Fitting a minibinder to a histidine phosphatase family protein

The site on this target, a histidine phosphatase family protein from Actinomycetes, poses a problem of mixed chemistry. Its helices and loops place arginines, a lysine and aspartates among prolines, a leucine and a tryptophan. A binder has to cover nonpolar surface while leaving each charged group either a partner or access to water.

The target sequence is: MTEATRRLVLLRHAKAEWSDNDDHERPLAERGRKEAPVAGQWLAGSGVVPELTLCSTATRCRDTWKLVVAELPQRPKTVYDERIYEASLGELIAILNETSDEVEDLMVVGHNPGLHALADALAGEAEGDLLARMNRSGYPTSATTVLTFSGSWKNVEHGVGRLVAFWSPHA

The starting design, an 80-residue minibinder, is: GKDDFFLKALTRPDGIVHLLVLVAPKGSPNFRPVEVLKMKGVTEENLFEEIKKALYERLPKDILKRLLESGYEVEVIEDN

Folding the sequences together gives this model.
């Protein structure tokens, strides 16, 4: 009896500029453009390369992902999904629930507070002190989380996963 | 109190603040977010007044009671 082990990578967009422009179109700040490649380097160094990335349509998410994926050994299929733009926890779970079970390694590039809430909600277990470190950080821009769970994406719900890695530029 | 509460006010220049309410058993490092309160129209001048108002008006009553019994600290961080 075997259940597929699945990985979920959550990436909060890198630091963005404030501007009078439409929030959806806020660009990355200089610091964000420097930090996003480091998140990518961390993912690559950890051997975590998704098969599919679901990325918010917001400019800051698109540009973060562009910088991150340039650091990965392979380019995953990328789908830009407007529903991720400032999605709530429930909206994010719904998106995960519709993901095909052919996908074993999924990445979501998105926003707070939904992304932090999702990472915490799914972490029924956590390695070491990662849960405390993640939550005390406030899930800053460029924060990256890796969770694992067994079974179908349709059954993703509160507590299903194990938090196995967390990285942020600000520890 | 039986808890440690730690609040993060995650500020944006456009006056949006997400107030992250973290709790752990007293002396434990295992903080978890129990609430995130979105605040609008926040300025440097009214920040702490708006935090207090959000806590008293919008925090679930059981959590508010625990927070008041333990006290809390607020860290303010620019988050954009």
């Amino acid at each position: 009896m075997t259940e597929a082990t699945r990985r979920l990578v959550l990436l909060r967009h890198a630091k963005a500029e404030w501007s009078d422009n439409d929030d959806h179109e806020r660009p990355l700040a200089e610091r964000g453009r420097k930090e996003a490649p480091v998140a990518g380097q961390w993912l690559a160094g950890s051997g975590v390369v998704p098969e599919l990335t679901l990325c918010s349509t917001a400019t800051r998410c698109r540009d973060t992902w562009k910088l991150v994926v340039a650091e990965l050994p392979q380019r995953p299929k990328t789908v830009y999904d407007e529903r991720i733009y400032e999605a709530s926890l429930g909206e994010l779970i719904a998106i995960l629930n519709e993901t095909s079970d052919e996908v074993e390694d999924l990445m979501v590039v998105g926003h707070n507070p939904g992304l932090h809430a999702l990472a915490d909600a799914l972490a029924g277990e956590a390695e070491g002190d990662l849960l405390a470190r993640m939550n005390r950080s406030g899930y800053p821009t460029s924060a990256t989380t890796v969770l694992t769970f067994s079974g179908s994406w349709k059954n993703v719900e509160h507590g299903v996963g194990r938090l196995v890695a967390f990285w942020s530029p600000h520890a | 109190g039986k808890d440690d509460f730690f609040l993060k006010a995650l500020t944006r220049p456009d006056g949006i603040v997400h107030l992250l309410v973290l709790v752990a058993p007293k002396g434990s490092p295992n903080f978890r977010p129990v609430e995130v309160l979105k605040m609008k129209g926040v300025t440097e001048e009214n920040l702490f007044e708006e935090i207090k108002k959000a806590l008293y008006e919008r925090l679930p009553k059981d959590i508010l009671k625990r927070l008041l019994e333990s006290g809390y600290e607020v860290e303010v961080i620019e988050d954009n």

All structures and outcomes here come from computed predictions, and none from measurement. Each variant is made from and compared with the baseline, the best design so far, which at first is the starting design.

Does the R32L variant lose or gain affinity relative to the baseline?

Prediction: It loses a great deal of affinity. Arg32, on the binder's third strand, forms a salt bridge with target Asp120, hydrogen bonds to that residue's backbone and rests against target Leu131. Leucine could offer only the nonpolar contact, and the variant cannot be placed reliably on the target. The polar bonds probably anchor this region, and Arg32 stays.

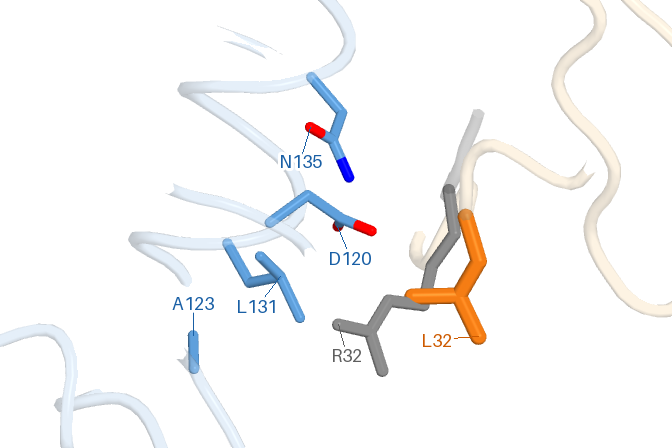
R32L is shown with the old side chain in gray, the new one in orange, and target Asp120, Ala123, Leu131 and Asn135 in blue. Throughout, dashed lines are the polar contacts of just the one model drawn; a bond that most other predictions lack is treated as absent in the text.

Do P13K, V36I and N80D together make the binder stickier?

Prediction: Yes, stickier. The binder's terminal Asn80 hydrogen bonds to target Lys15 and the backbone of Ala16, whereas Asp80 forms a salt bridge with Lys15 and a hydrogen bond to target Trp18. Loop residue 13 still lies against Trp18, and residue 36 on the third strand still meets target Pro113. An acid beside a lysine is a plausible benefit, but this variant cannot separate the three mutations. All enter the baseline.

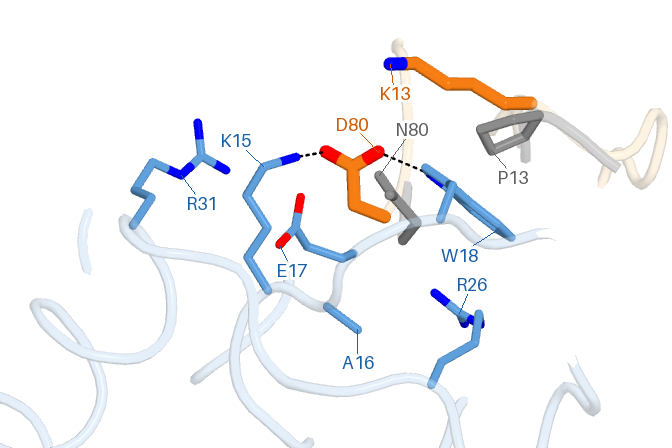
N80D and P13K are shown with target Lys15, Ala16, Trp18 and Arg31.

Do R12E and K13L reduce the binder's affinity for the target?

Prediction: Yes, affinity seems to fall sharply. Binder Arg12, on the first strand, pairs with target Asp23, and both it and binder Lys13 lean on target Trp18. After the mutations, no dependable binding arrangement emerges. Glutamate may be repelled by Asp23, although the leucine could share the blame. Neither is kept.

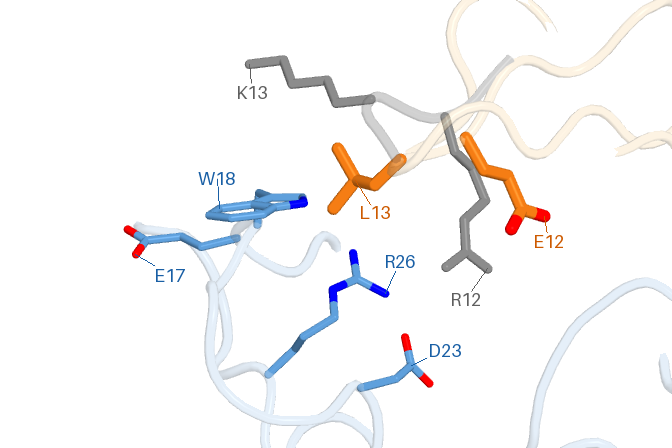
R12E and K13L are shown with target Glu17, Trp18, Asp23 and Arg26.

After L22H, does the binder attach better than before?

Prediction: No, it attaches far less well. Leu22, on the binder's second strand, only grazes target Asn135, yet the histidine variant has no convincing position on the target. So slight a contact does not explain the loss. Perhaps the rigid ring fits poorly among its neighbors. The baseline keeps Leu22.

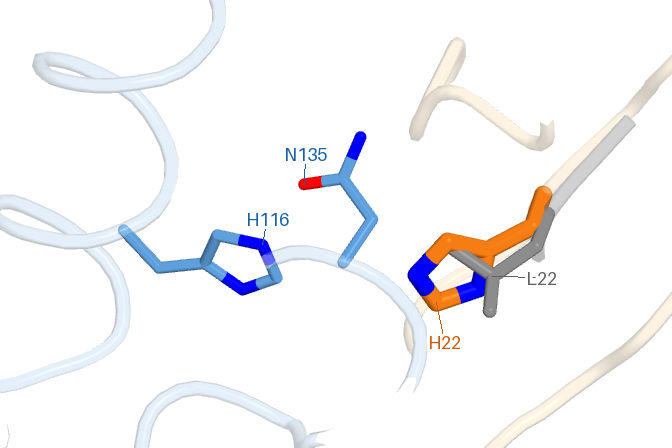
L22H is shown with target His116 and Asn135.

Is affinity lost or gained with K13P?

Prediction: It is gained. The restored proline touches target Trp18, as the lysine does, and binder Asp80 gives up its hydrogen bond to that tryptophan. The contacts offer no clear reason for a gain, though proline may usefully stiffen the loop. Pro13 joins the baseline, which now differs from the start only by V36I and N80D, so that pair is favorable without P13K.

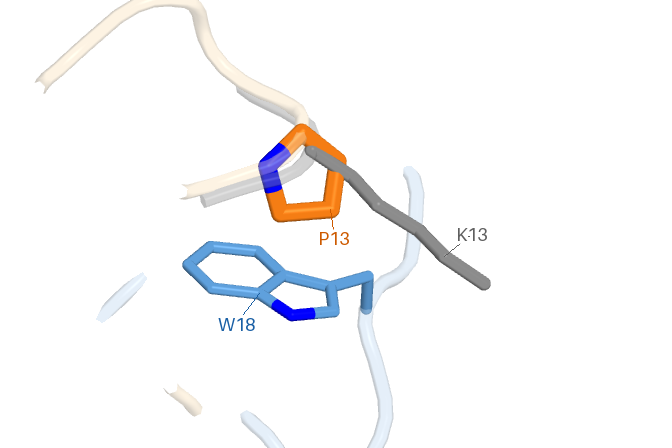
K13P is shown with target Trp18.

Does K8Q make this binder stickier to the target?

Prediction: Yes, much stickier. Lys8, on the binder's first strand, hydrogen bonds to the backbone of target Arg136 and lies along Arg136, Ser137 and Gly138. Gln8 keeps only the hydrogen bond. Elsewhere, binder Asn30 reaches target Leu131, while binder Pro33 leaves target Asn135. One likely reading is that a neutral amide satisfies the backbone without bringing a positive charge close to Arg136. Gln8 is carried forward.

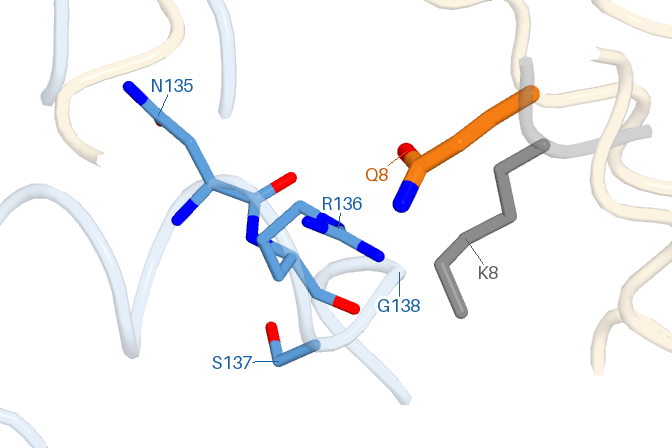
K8Q is shown with target Asn135, Arg136, Ser137 and Gly138.

Does R12F lower the binder's affinity?

Prediction: Yes, affinity seems to decrease greatly. In this baseline, binder Arg12 rests on target Trp18 without a steady salt bridge. Phenylalanine loses that contact and merely brushes the target's own Arg12. Binder Asn30 also leaves target Leu131, and the backbone of binder Asp80 loses a hydrogen bond to target Lys15. A long, flexible cation may suit the tryptophan's electron-rich ring better than a rigid phenyl group does. The arginine is retained.

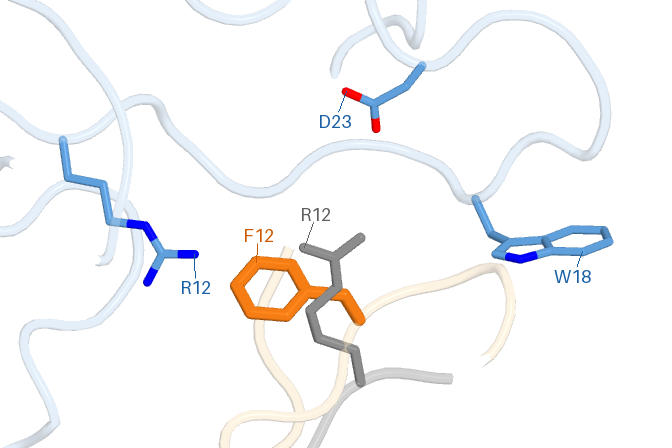
R12F is shown with target Arg12, Trp18 and Asp23.

With R12Y and I36L, does the binder attach more firmly?

Prediction: No, much less firmly. Binder Tyr12 finds no lasting partner in place of target Trp18, while Leu36 keeps the isoleucine's contact with target Pro113. Binder His18 separates from Pro113, and binder Asn30 from target Leu131. Either the missing arginine or the altered branching at position 36 could unsettle the fit. The baseline is unchanged.

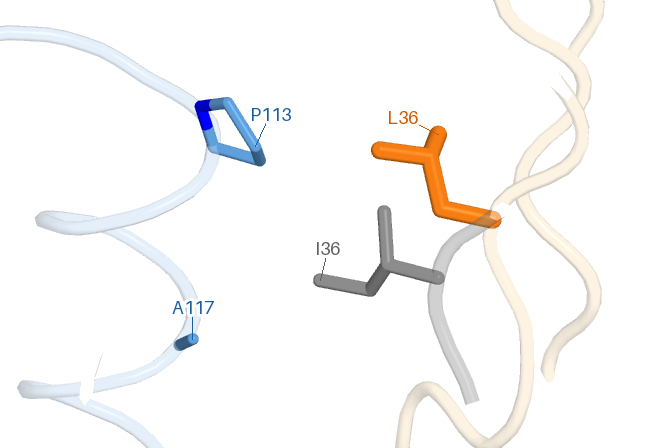
I36L is shown with target Pro113 and Ala117.

Does the variant carrying L10A and L20A lose or gain affinity?

Prediction: It loses affinity. On the binder's first and second strands, Leu10 lightly touches target Gly138 and Leu20 lightly touches target His116. Neither alanine holds a contact. Binder Asp14 and Asn30 part from target Trp18 and Leu131, respectively, and binder Asp80 trades its backbone hydrogen bond for packing against target Lys15 and Thr141. The leucines may provide supporting bulk despite their faint contacts, and both remain.

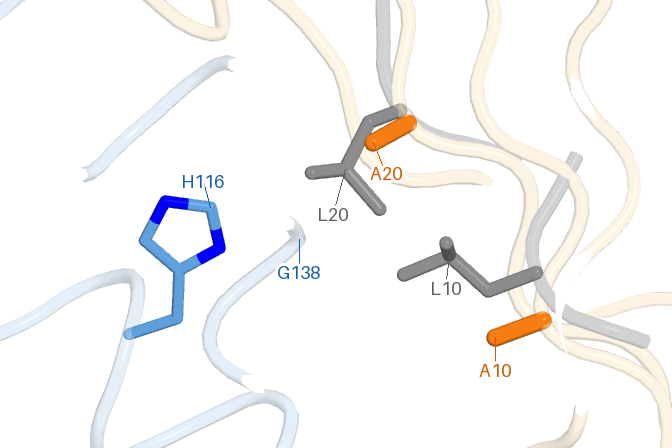
L10A and L20A are shown with target His116 and Gly138.

Is the binder stickier with H18F?

Prediction: No, far less sticky. Either ring at this second-strand position sits against target Pro113, but the surroundings shift. Binder Gln8 loses its hydrogen bond to target Arg136, and binder Asp14 and Asn30 lose their packing. In exchange, binder Leu10 meets Pro113 and binder Arg12 pairs with target Asp23. The position may need a polar group on its ring, although the local contact does not show why. His18 stays.

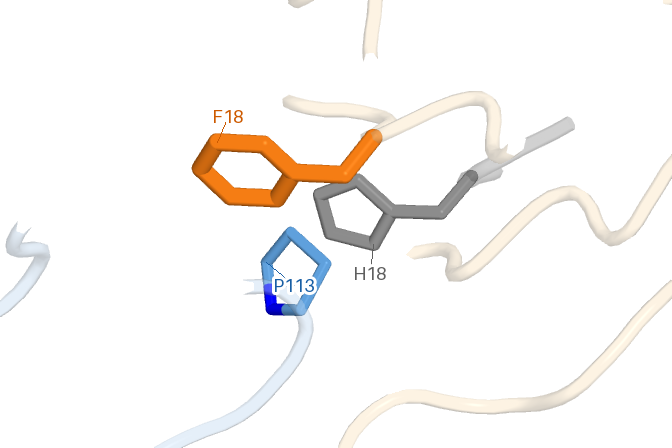
H18F is shown with target Pro113.

Do D4N and P33I reduce affinity for the target?

Prediction: No, affinity seems to increase. Position 4, on the binder's first strand, has no steady target contact either way. On the third strand, Pro33 touches target Asp120, whereas Ile33 also reaches target His116 and hydrogen bonds to Asp120 through its backbone. Proline lacks a backbone NH, so its replacement plausibly permits that bond, though D4N may contribute too.

Binder Arg12 also regains its salt bridge with target Asp23 and binder Leu20 settles against His116, while binder Gln8 and Asp80 lose hydrogen bonds. Both mutations enter the baseline.

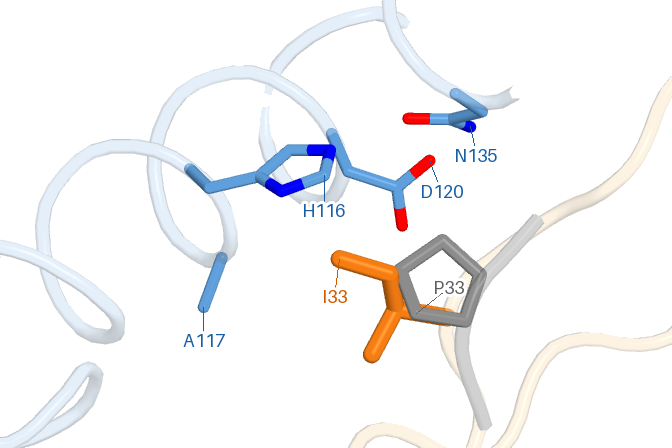
P33I is shown with target His116, Ala117, Asp120 and Asn135.

After F6E and H18Y, does the binder attach better?

Prediction: No, about as before. Phe6, on the binder's first strand, skims target Asn135 and Arg136, and glutamate engages neither. Binder Tyr18 keeps the contact with target Pro113, while binder Leu20 slips off target His116. Tyrosine's hydroxyl fits the idea that position 18 accepts polar rings, but the two mutations could also offset each other. Neither is adopted.

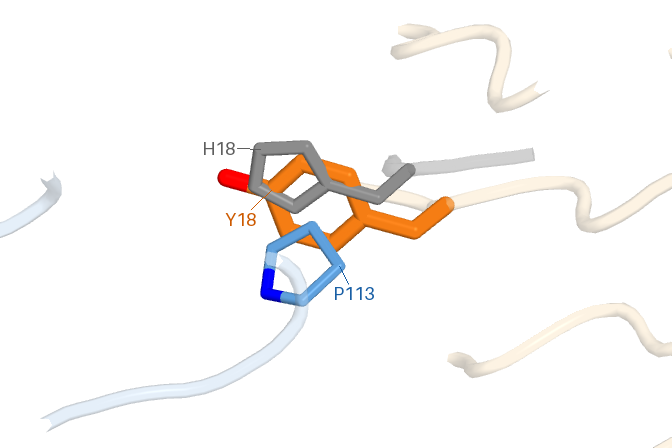
H18Y is shown with target Pro113.

Do L22Q and D80Q bring a loss or a gain in affinity?

Prediction: Neither gain nor loss. Binder Gln22 keeps the leucine's contact with target Asn135 and adds a hydrogen bond to its backbone, and binder Gln8 bonds again to the backbone of target Arg136. Binder Gln80 hydrogen bonds to target Lys15 but lacks the aspartate's salt bridges to target Lys15 and Arg31 and its hold on Thr141. Gains in one region may balance losses in the other. The baseline stands.

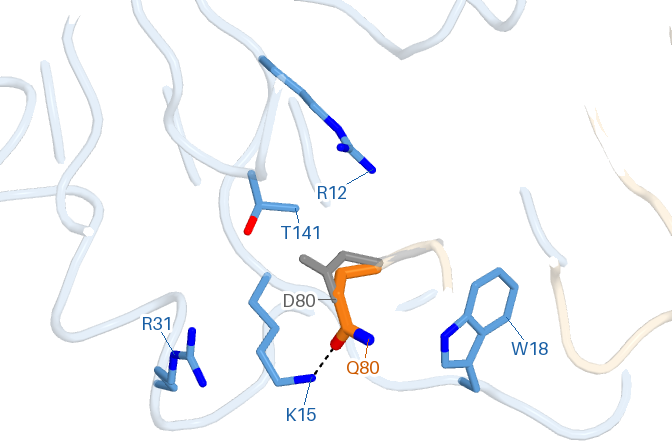
D80Q is shown with target Arg12, Lys15, Trp18, Arg31 and Thr141.

Do F6I and L10H make the binder stickier?

Prediction: Yes, stickier. Both first-strand positions go from glancing to closer contact, Ile6 against target Arg136 and His10 against target Gly138. Glu75, on the binder's fourth strand, gains a salt bridge with Arg136, and the backbone of binder Asp80 bonds again to target Lys15, although binder Leu22 leaves target Asn135. A snugger fit around Arg136 and Gly138 may explain the gain, with neither mutation isolated. Both are carried forward.

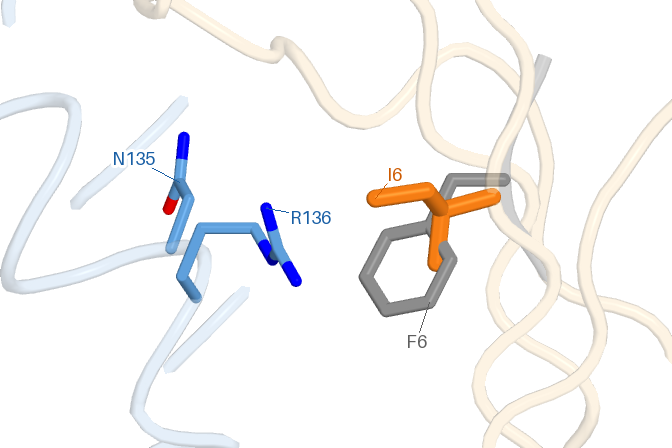
F6I is shown with target Asn135 and Arg136.

Do R12Y and D80T reduce the binder's affinity?

Prediction: No, affinity seems steady. Binder Tyr12 loses the arginine's salt bridge with target Asp23 and only grazes target Trp18 and Arg12. Binder Thr80 replaces the aspartate's salt bridges with hydrogen bonds to target Lys15, Ala16 and Arg26, and binder Asp14 returns to Trp18. These new contacts may compensate, which suggests that the need for arginine depends on its surroundings. The baseline is kept.

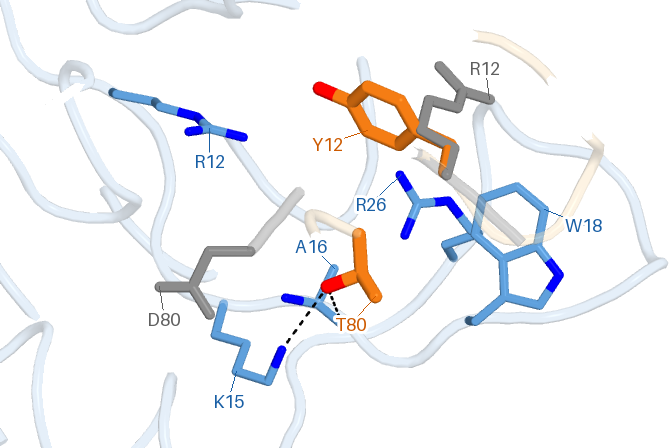
R12Y and D80T are shown with target Arg12, Lys15, Ala16, Trp18 and Arg26, with the old binder laid onto the new pose.

The best design overall is the baseline reached with F6I and L10H. It carries D4N, F6I, K8Q, L10H, P33I, V36I and N80D, has a confidently modelled interface, and is predicted to bind far better than the start.

Its sequence is: GKDNFILQAHTRPDGIVHLLVLVAPKGSPNFRIVEILKMKGVTEENLFEEIKKALYERLPKDILKRLLESGYEVEVIEDD

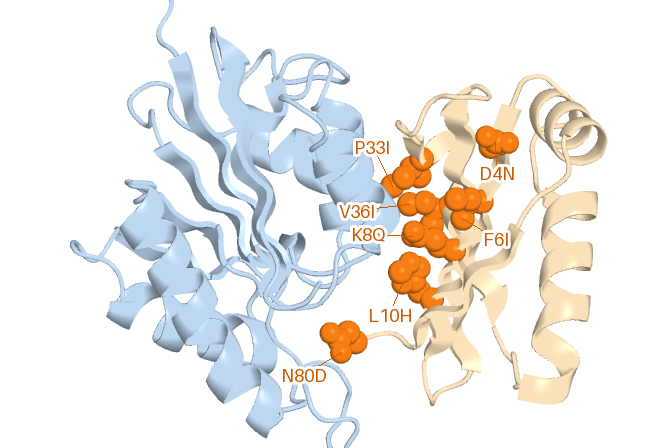
The whole final complex is shown with the target in pale blue, the binder in pale orange, and the side chains that differ from the start as orange spheres.

Against the target's helices, the predictions favor arginine at binder position 32 to engage Asp120 and Leu131, with isoleucine at 33 supplying both packing and a backbone NH. Binder Leu20 meets target His116, while Ile36 and a polar ring at 18 cover target Pro113. Near target Asn135, Arg136 and Gly138, the clearest preference is for neutral glutamine over lysine at binder position 8, with binder Ile6, His10, Phe31 and Glu75 completing that patch.

At the target's loops, the predictions favor binder Arg12 and Pro13 against Trp18, with the arginine also pairing with Asp23. An acidic tail suits the basic residues nearby: binder Asp79 meets target Arg12, and Asp80 meets target Lys15 and Arg31. Neutral polar residues at 80, and tyrosine at 12, break even in particular combinations.

The predictions advise against leucine at binder position 32, histidine at 22, phenylalanine at 12 or 18, and trimming both 10 and 20 to alanine. They also disfavor R12E paired with K13L, and R12Y paired with I36L.